The starting design was a 64-residue minibinder whose two helices lay against the arthropod protein spaetzle 3.

Target: MTSYPSFSQSWRGRRSANETVAPRAAGRRTKRDDPIPAPPTIDKNSEHRVDSCESRMEIMTPFWAENSAKEVRVIVNTKNFPQAIRVEICTRPTTSYCSGNCLCEQKYTWYRLLAYDPDNDCKGIFIDWFLYPSCCACRCKP

Starting binder: MSLEEELDRLKDQQMDKLDELVRIVKESEENGEDAREEIKKRLKELKKMFKRILELVREILKKQ

Co-folded model of the target and the binder:
Amino acid sequence: MTSYPSFSQSWRGRRSANETVAPRAAGRRTKRDDPIPAPPTIDKNSEHRVDSCESRMEIMTPFWAENSAKEVRVIVNTKNFPQAIRVEICTRPTTSYCSGNCLCEQKYTWYRLLAYDPDNDCKGIFIDWFLYPSCCACRCKP
Amino acid sequence: MSLEEELDRLKDQQMDKLDELVRIVKESEENGEDAREEIKKRLKELKKMFKRILELVREILKKQ
Repeated sequence: MTSYPSFSQSWRGRRSANETVAPRAAGRRTKRDDPIPAPPTIDKNSEHRVDSCESRMEIMTPFWAENSAKEVRVIVNTKNFPQAIRVEICTRPTTSYCSGNCLCEQKYTWYRLLAYDPDNDCKGIFIDWFLYPSCCACRCKP
Repeated sequence: MSLEEELDRLKDQQMDKLDELVRIVKESEENGEDAREEIKKRLKELKKMFKRILELVREILKKQ
């Protein structure tokens, strides 16, 4: 039992009724438009591509987080200036396009967020670095 | 008032206090004024508020 709750349970988003603020569905929408026309009337719609791993994307505004040194920081969110981040989380370890000697692996990236130290009120507010899920990649043993 | 309602109310209050703090920091930087003591005072208030928020979160998690 830690002194701070887990990050997933400390996020209060908007009651998570929708789970995410829906981004413009750019990541979810498949384009049904034809590709640009080739010269002449060649049909190029055979280039439908799918991700090799399944994931879900969400926008969140964390209330607090641990930085790179495992130090807890409170993220400075205001009603006018929320600090939203985009996360992408693997949902399955394999798919029909990522299996065998391959697995879907969670990748992470760093976000810079304005924060304060809840344990030391002499530091003011400052930028800190936080690690969040960024994409889901199919990785294979060579 | 339920624990979840009090938590929501405290988070709203914290966001208001943070908005005030961010404004003070921005004004201090723009004017070159030293606001370190005012910032520290407000962070002390935010620290107390965050501790109470954590207590409520812990109580909610215990009930699950």

On helix 1, the binder's K11 and Q14 met the target's F63, while L18 rested on V76 and Y116. On helix 2, L43 and L46 also touched the target's Y116, and F50 sat among its Y4, F63, W64, V74 and P118. All structures and binding outcomes here were computed, and nothing was measured in a lab. Each step changed residues of the binder and was compared with the best design so far.

## Step 1: V25L and L43A

With V25L and L43A, the design was predicted to bind far worse. V25 had touched the target's I125, and L43 its Y116, D121 and G124. The variant had no reliable pose, but alanine may have left much of leucine's space empty.

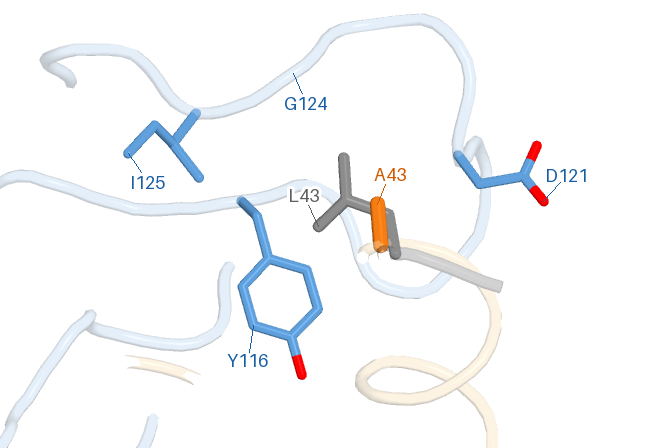
L43A laid onto the earlier pose by the target's Y116, D121, G124 and I125, with the old side chain gray, the new orange and target residues blue. The close-ups each come from a single predicted structure, whose polar contacts are dashed; the text goes by what most predictions agree on, which may be fewer bonds.

## Step 2: L7F and K47R

L7F and K47R were predicted to bind better, and both were carried forward. L7 had made no steady contact, whereas phenylalanine reached the target's W11 and F63. K47 had only grazed the target's P118 and D119; arginine lay against P118 and formed a salt bridge with D121. Either the aromatic contact or the charge pairing could have helped.

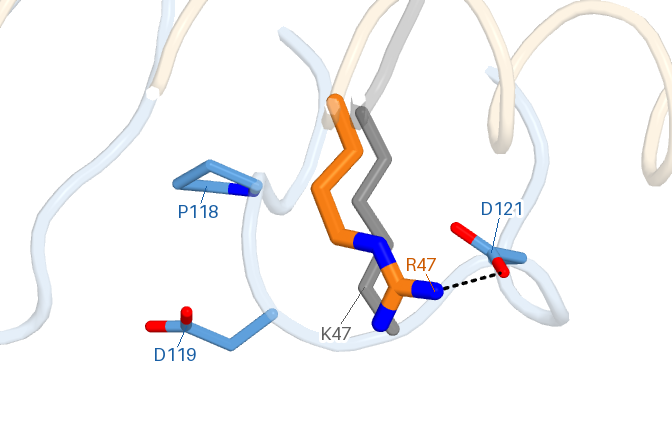
K47R beside the target's P118, D119 and D121.

## Step 3: L18T and L43G

Predicted binding was far worse for L18T with L43G, and no dependable pose emerged. Both leucines had leaned on the target's Y116, with L18 also covering V76. Threonine and glycine probably offered too little nonpolar surface to replace them.

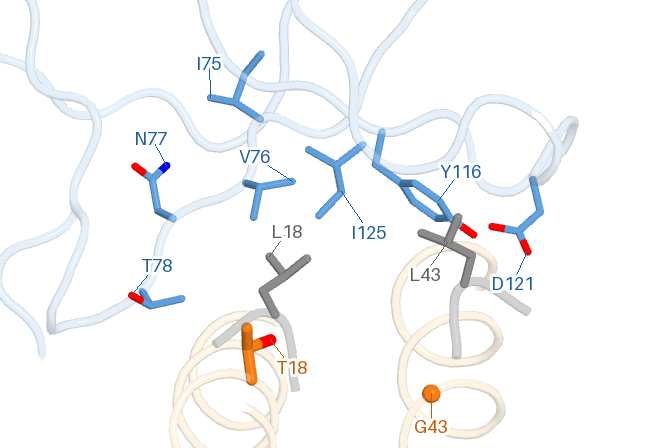
L18T and L43G near the target's V76, Y116, D121 and I125.

## Step 4: L18I and R47S

The pair L18I and R47S was predicted to bind far worse. Isoleucine, which branches closer to the backbone than leucine, kept the target's V76 but lost Y116. Serine hydrogen-bonded to the backbone of the target's P118 but gave up the D121 salt bridge. Either loss could have mattered.

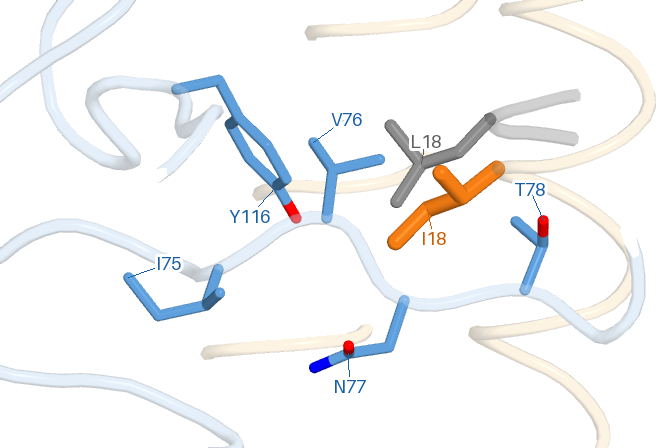
L18I by the target's V76 and Y116.

## Step 5: L43W and K44R

L43W plus K44R was predicted to bind worse. Tryptophan kept the target's Y116 and gained I125 but left D121 and G124, and R44 lost lysine's contact with D121. The pose shifted, perhaps to accommodate the large ring, and the binder's L18 came off the target's V76.

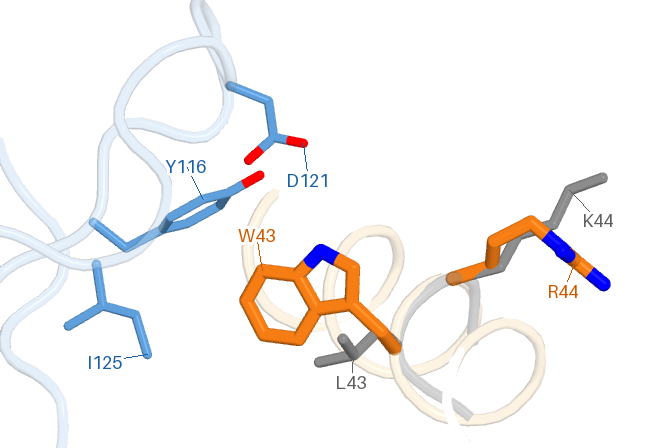
L43W and K44R by the target's Y116, D121 and I125, with the old binder laid onto the new pose.

## Step 6: D19Y and L54A

A design carrying D19Y and L54A was predicted to bind far worse and could not be placed with confidence. D19 had touched the target's T78, and L54 its Y4, P5 and W64. Alanine was probably too short to span those rings, though the tyrosine may also have hurt.

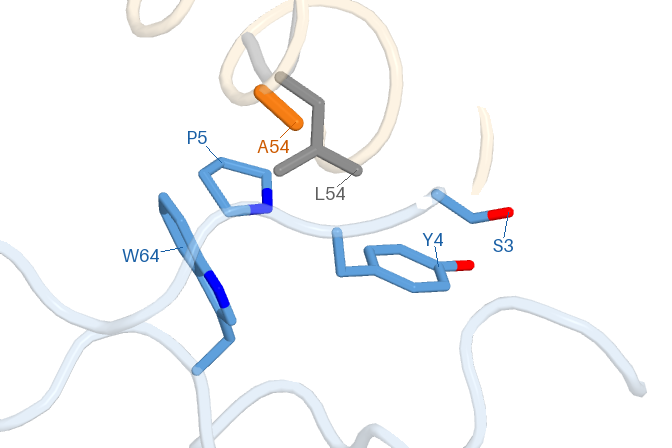
L54A laid onto the earlier pose near the target's Y4, P5 and W64.

## Step 7: L18D and R58H

L18D and R58H made predicted binding far worse, leaving the pose uncertain. Aspartate would have put a charge against the target's V76 and Y116, where shedding water is costly. Histidine may also have fallen short of the target's S3 backbone, to which R58 had hydrogen-bonded.

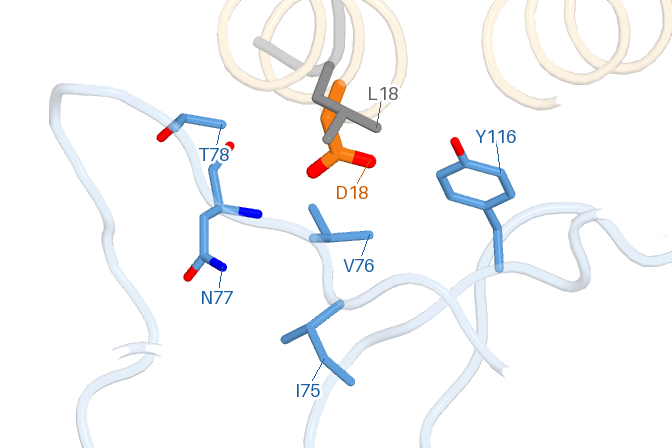
L18D laid onto the earlier pose near the target's V76 and Y116.

## Step 8: D8Q and L46W

After D8Q and L46W, the binder was predicted to bind far worse, with no trustworthy placement. D8 had no steady contact in the best design so far, while L46 lay against the target's Y116. Crowding by tryptophan therefore seemed the likelier cause.

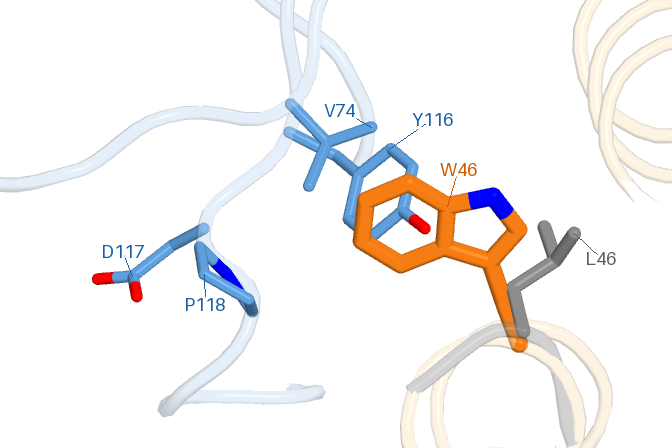
L46W laid onto the earlier pose by the target's V74, Y116 and P118.

## Step 9: L46K and I53T

L46K with I53T was also predicted to bind far worse. The original side chains had covered the target's Y116 and F63, respectively. No settled pose was available to inspect, but charged and polar replacements plausibly suited those aromatic faces poorly.

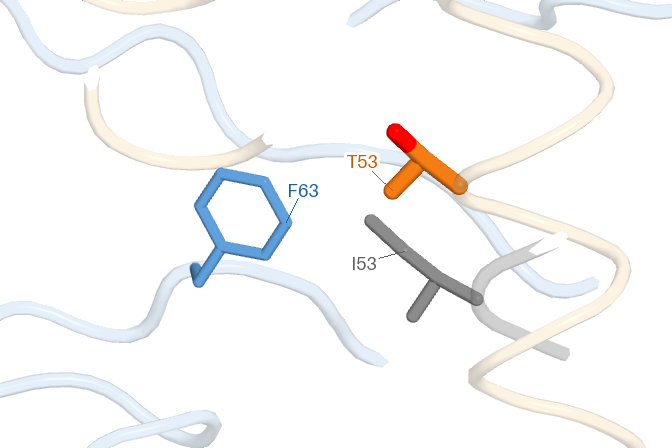
I53T beside the target's F63.

## Step 10: K11L and V22I

The prediction for K11L and V22I was far worse binding, without a credible pose. K11 had lain along the target's F63, and V22 had brushed V76 and I125. These contacts did not explain so large a drop.

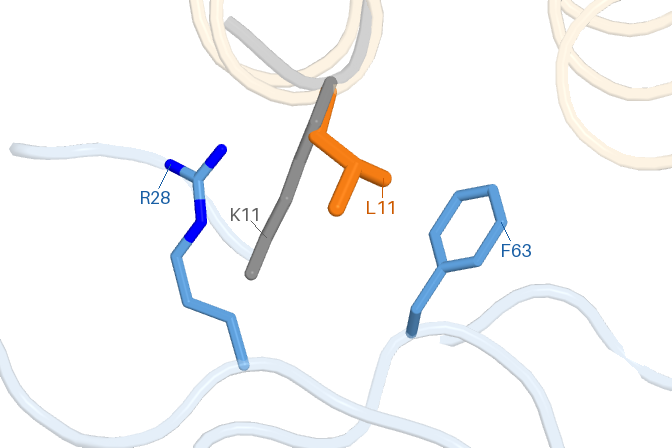
K11L near the target's R28 and F63.

## Step 11: D19E and L54M

D19E together with L54M was predicted to bind better, and both changes stayed. Glutamate kept the contact with the target's T78. Methionine retained the target's Y4, P5 and W64 and added F63, suggesting that a long, flexible side chain suited this cluster. Elsewhere, the binder's F7 and V57 picked up the target's F7 while losing F63 and W64, respectively. Neither change was tested alone.

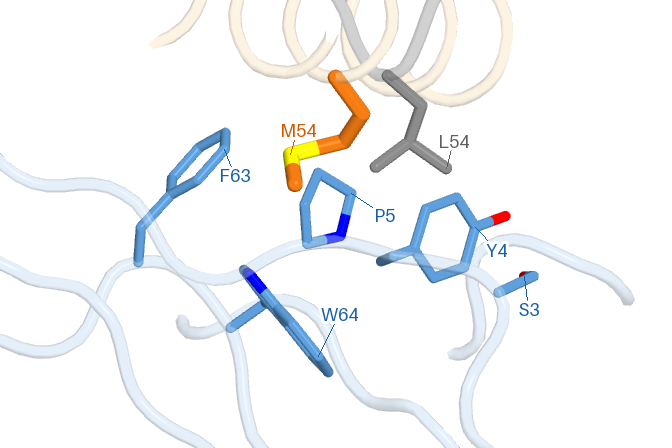
L54M among the target's Y4, P5, F63 and W64.

## Step 12: L18K and R58L

Combining L18K and R58L gave far worse predicted binding and no reliable pose. Lysine brought a charge to the target's V76 and Y116, probably a poor match. Leucine at 58 could not supply arginine's side-chain hydrogen bond to the target's S3 backbone.

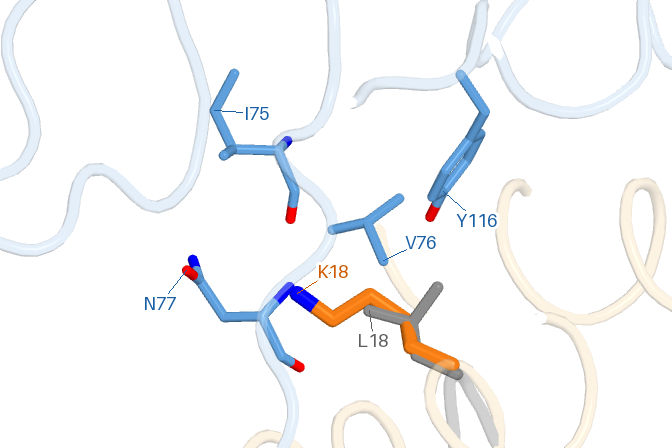
L18K laid onto the earlier pose near the target's V76 and Y116.

## Step 13: V57S and I60V

V57S and I60V were predicted to bind about as well as the best design so far, and were not kept. Serine lost valine's contacts with the target's P5 and F7, and V60 no longer reached W11. These contacts near the helix end apparently contributed little.

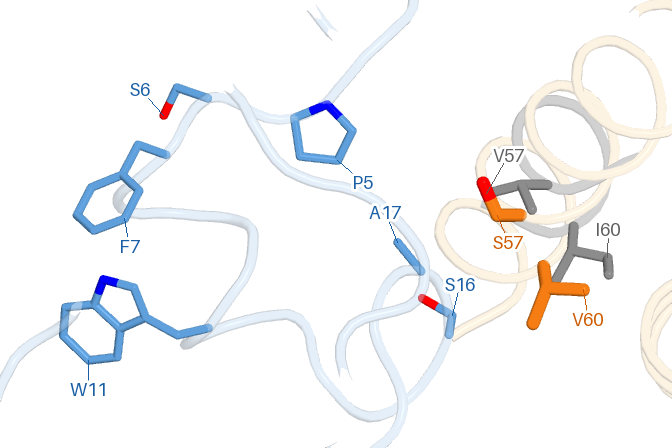
V57S and I60V near the target's P5, F7 and W11.

## Step 14: F50M and I60M

F50M with I60M left predicted binding essentially unchanged, so neither was adopted. M50 held the target's Y4, F63 and V74 but lost W64 and P118, while M60 left W11 and skimmed R14. The pose shifted, and the binder's F7 and Q14 regained the target's F63, which may have compensated.

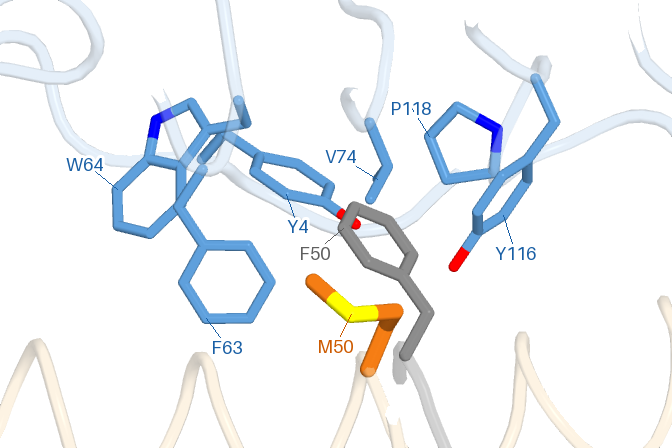
F50M among the target's Y4, F63, W64, V74 and P118.

## Step 15: Q14K and K51T

The Q14K and K51T variant was predicted to bind far worse. Q14 had by now only brushed the target's F63, V74 and Y116, and lysine settled against F63. Threonine lost K51's hydrogen bond to the target's Y4 and its salt bridge with D119. That loss, or the new charge at 14, could have been responsible.

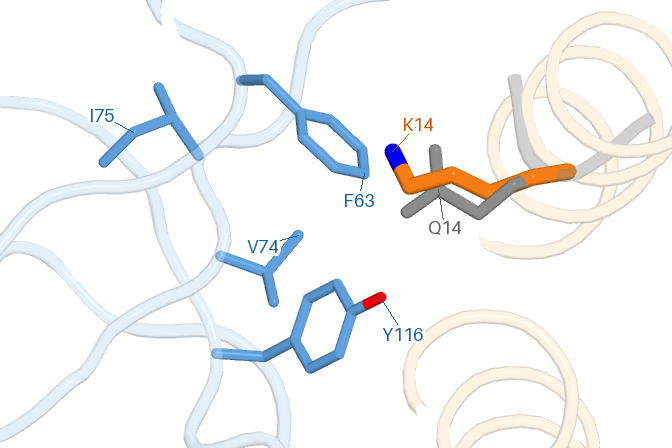
Q14K near the target's F63, V74 and Y116.

## Step 16: E19Y and K44R

E19Y and K44R were predicted to bind far worse, and the pose became uncertain. E19 had touched the target's T78, and K44 its D121. Both new residues had appeared in earlier unfavorable pairs, but the contacts could not show which mattered here.

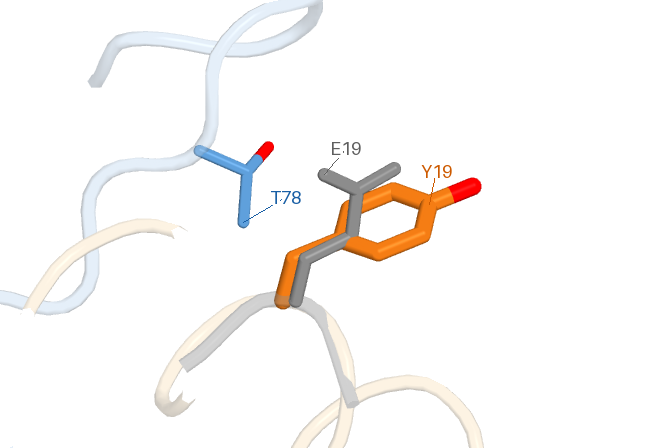
E19Y laid onto the earlier pose beside the target's T78.

## Step 17: E4W and L46F

With E4W and L46F, predicted binding fell sharply. Tryptophan lay against the target's R12, whereas E4 had touched W11, and the salt bridge from the binder's D8 to R12 disappeared. F46 still met the target's Y116, but the binder's L18 lost V76. The bulkier rings may have disturbed their neighbors.

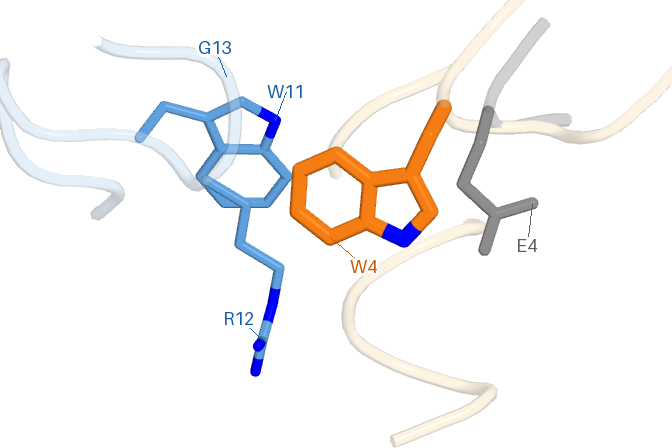
E4W by the target's W11, R12 and G13.

## Step 18: E4F and L21G

E4F paired with L21G was predicted to bind far worse, with no convincing pose. Phenylalanine removed a negative charge near the target's R12. L21 had hardly touched the target's I125, but glycine in mid-helix could have destabilized the binder itself.

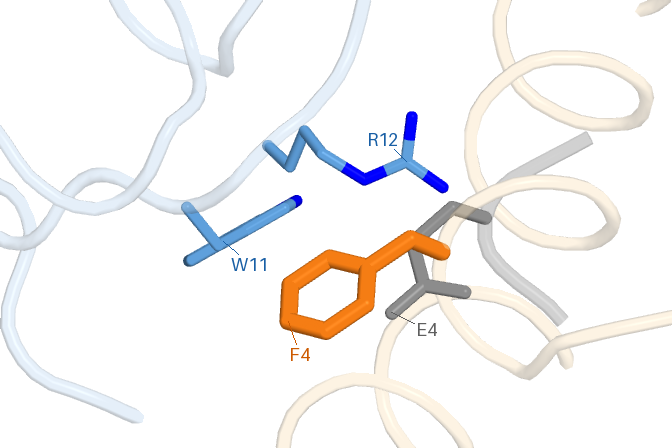
E4F near the target's W11 and R12.

## Step 19: Q14H and I53M

Q14H and I53M were predicted to bind better, and both were kept. Where glutamine had made only glancing contact, histidine lay against the target's F63 and Y116 and hydrogen-bonded to Y116. Methionine preserved isoleucine's contact with F63, and the binder's R47 extended to the target's D119 and N120. A polar ring plausibly suited the two aromatics, though its effect was not separated from methionine's.

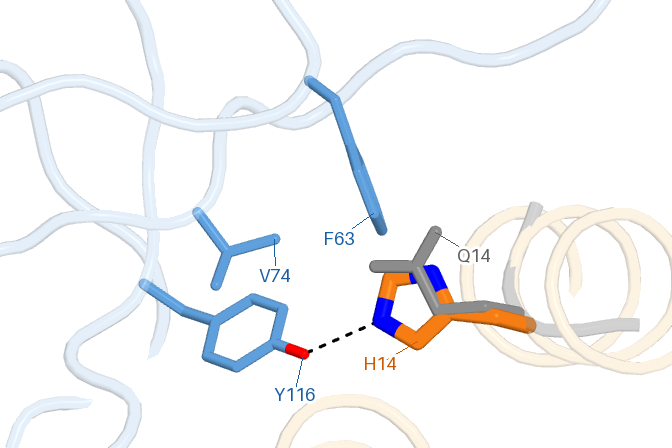
Q14H beside the target's F63, V74 and Y116.

## What the predictions favor

The best design overall carried L7F, Q14H, D19E, K47R, I53M and L54M. It was predicted to bind far better than the start, with a confidently modelled interface.

Final binder: MSLEEEFDRLKDQHMDKLEELVRIVKESEENGEDAREEIKKRLKELRKMFKRMMELVREILKKQ

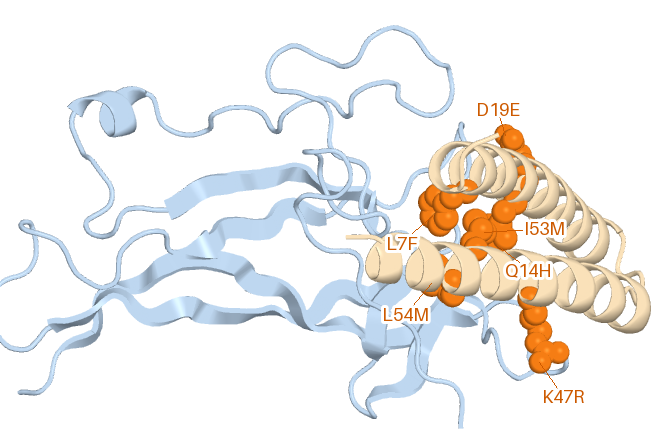
The final complex, with the target pale blue, the binder pale orange and side chains that differ from the start as orange spheres.

Because changes came in pairs, preferences at single positions remain inferences. The predictions favored leucine at binder positions 18, 43 and 46 around the target's Y116, with histidine at 14 bridging Y116 and F63. The target's Y4, P5, F63 and W64 suited sizeable nonpolar side chains: phenylalanine or methionine at 50, and methionine at 53 and 54. Phenylalanine at 7 covered the target's W11, while positions 57 and 60 tolerated change.

Around that core, the predictions favored R47 and K51 facing the target's acidic D121 and D119, R58 reaching its S3 backbone, and acidic residues near its R12 and R32. They argued against shrinking, enlarging or charging the three leucines, shortening 47, 51 or 54, and placing aromatic rings at 4 or 19.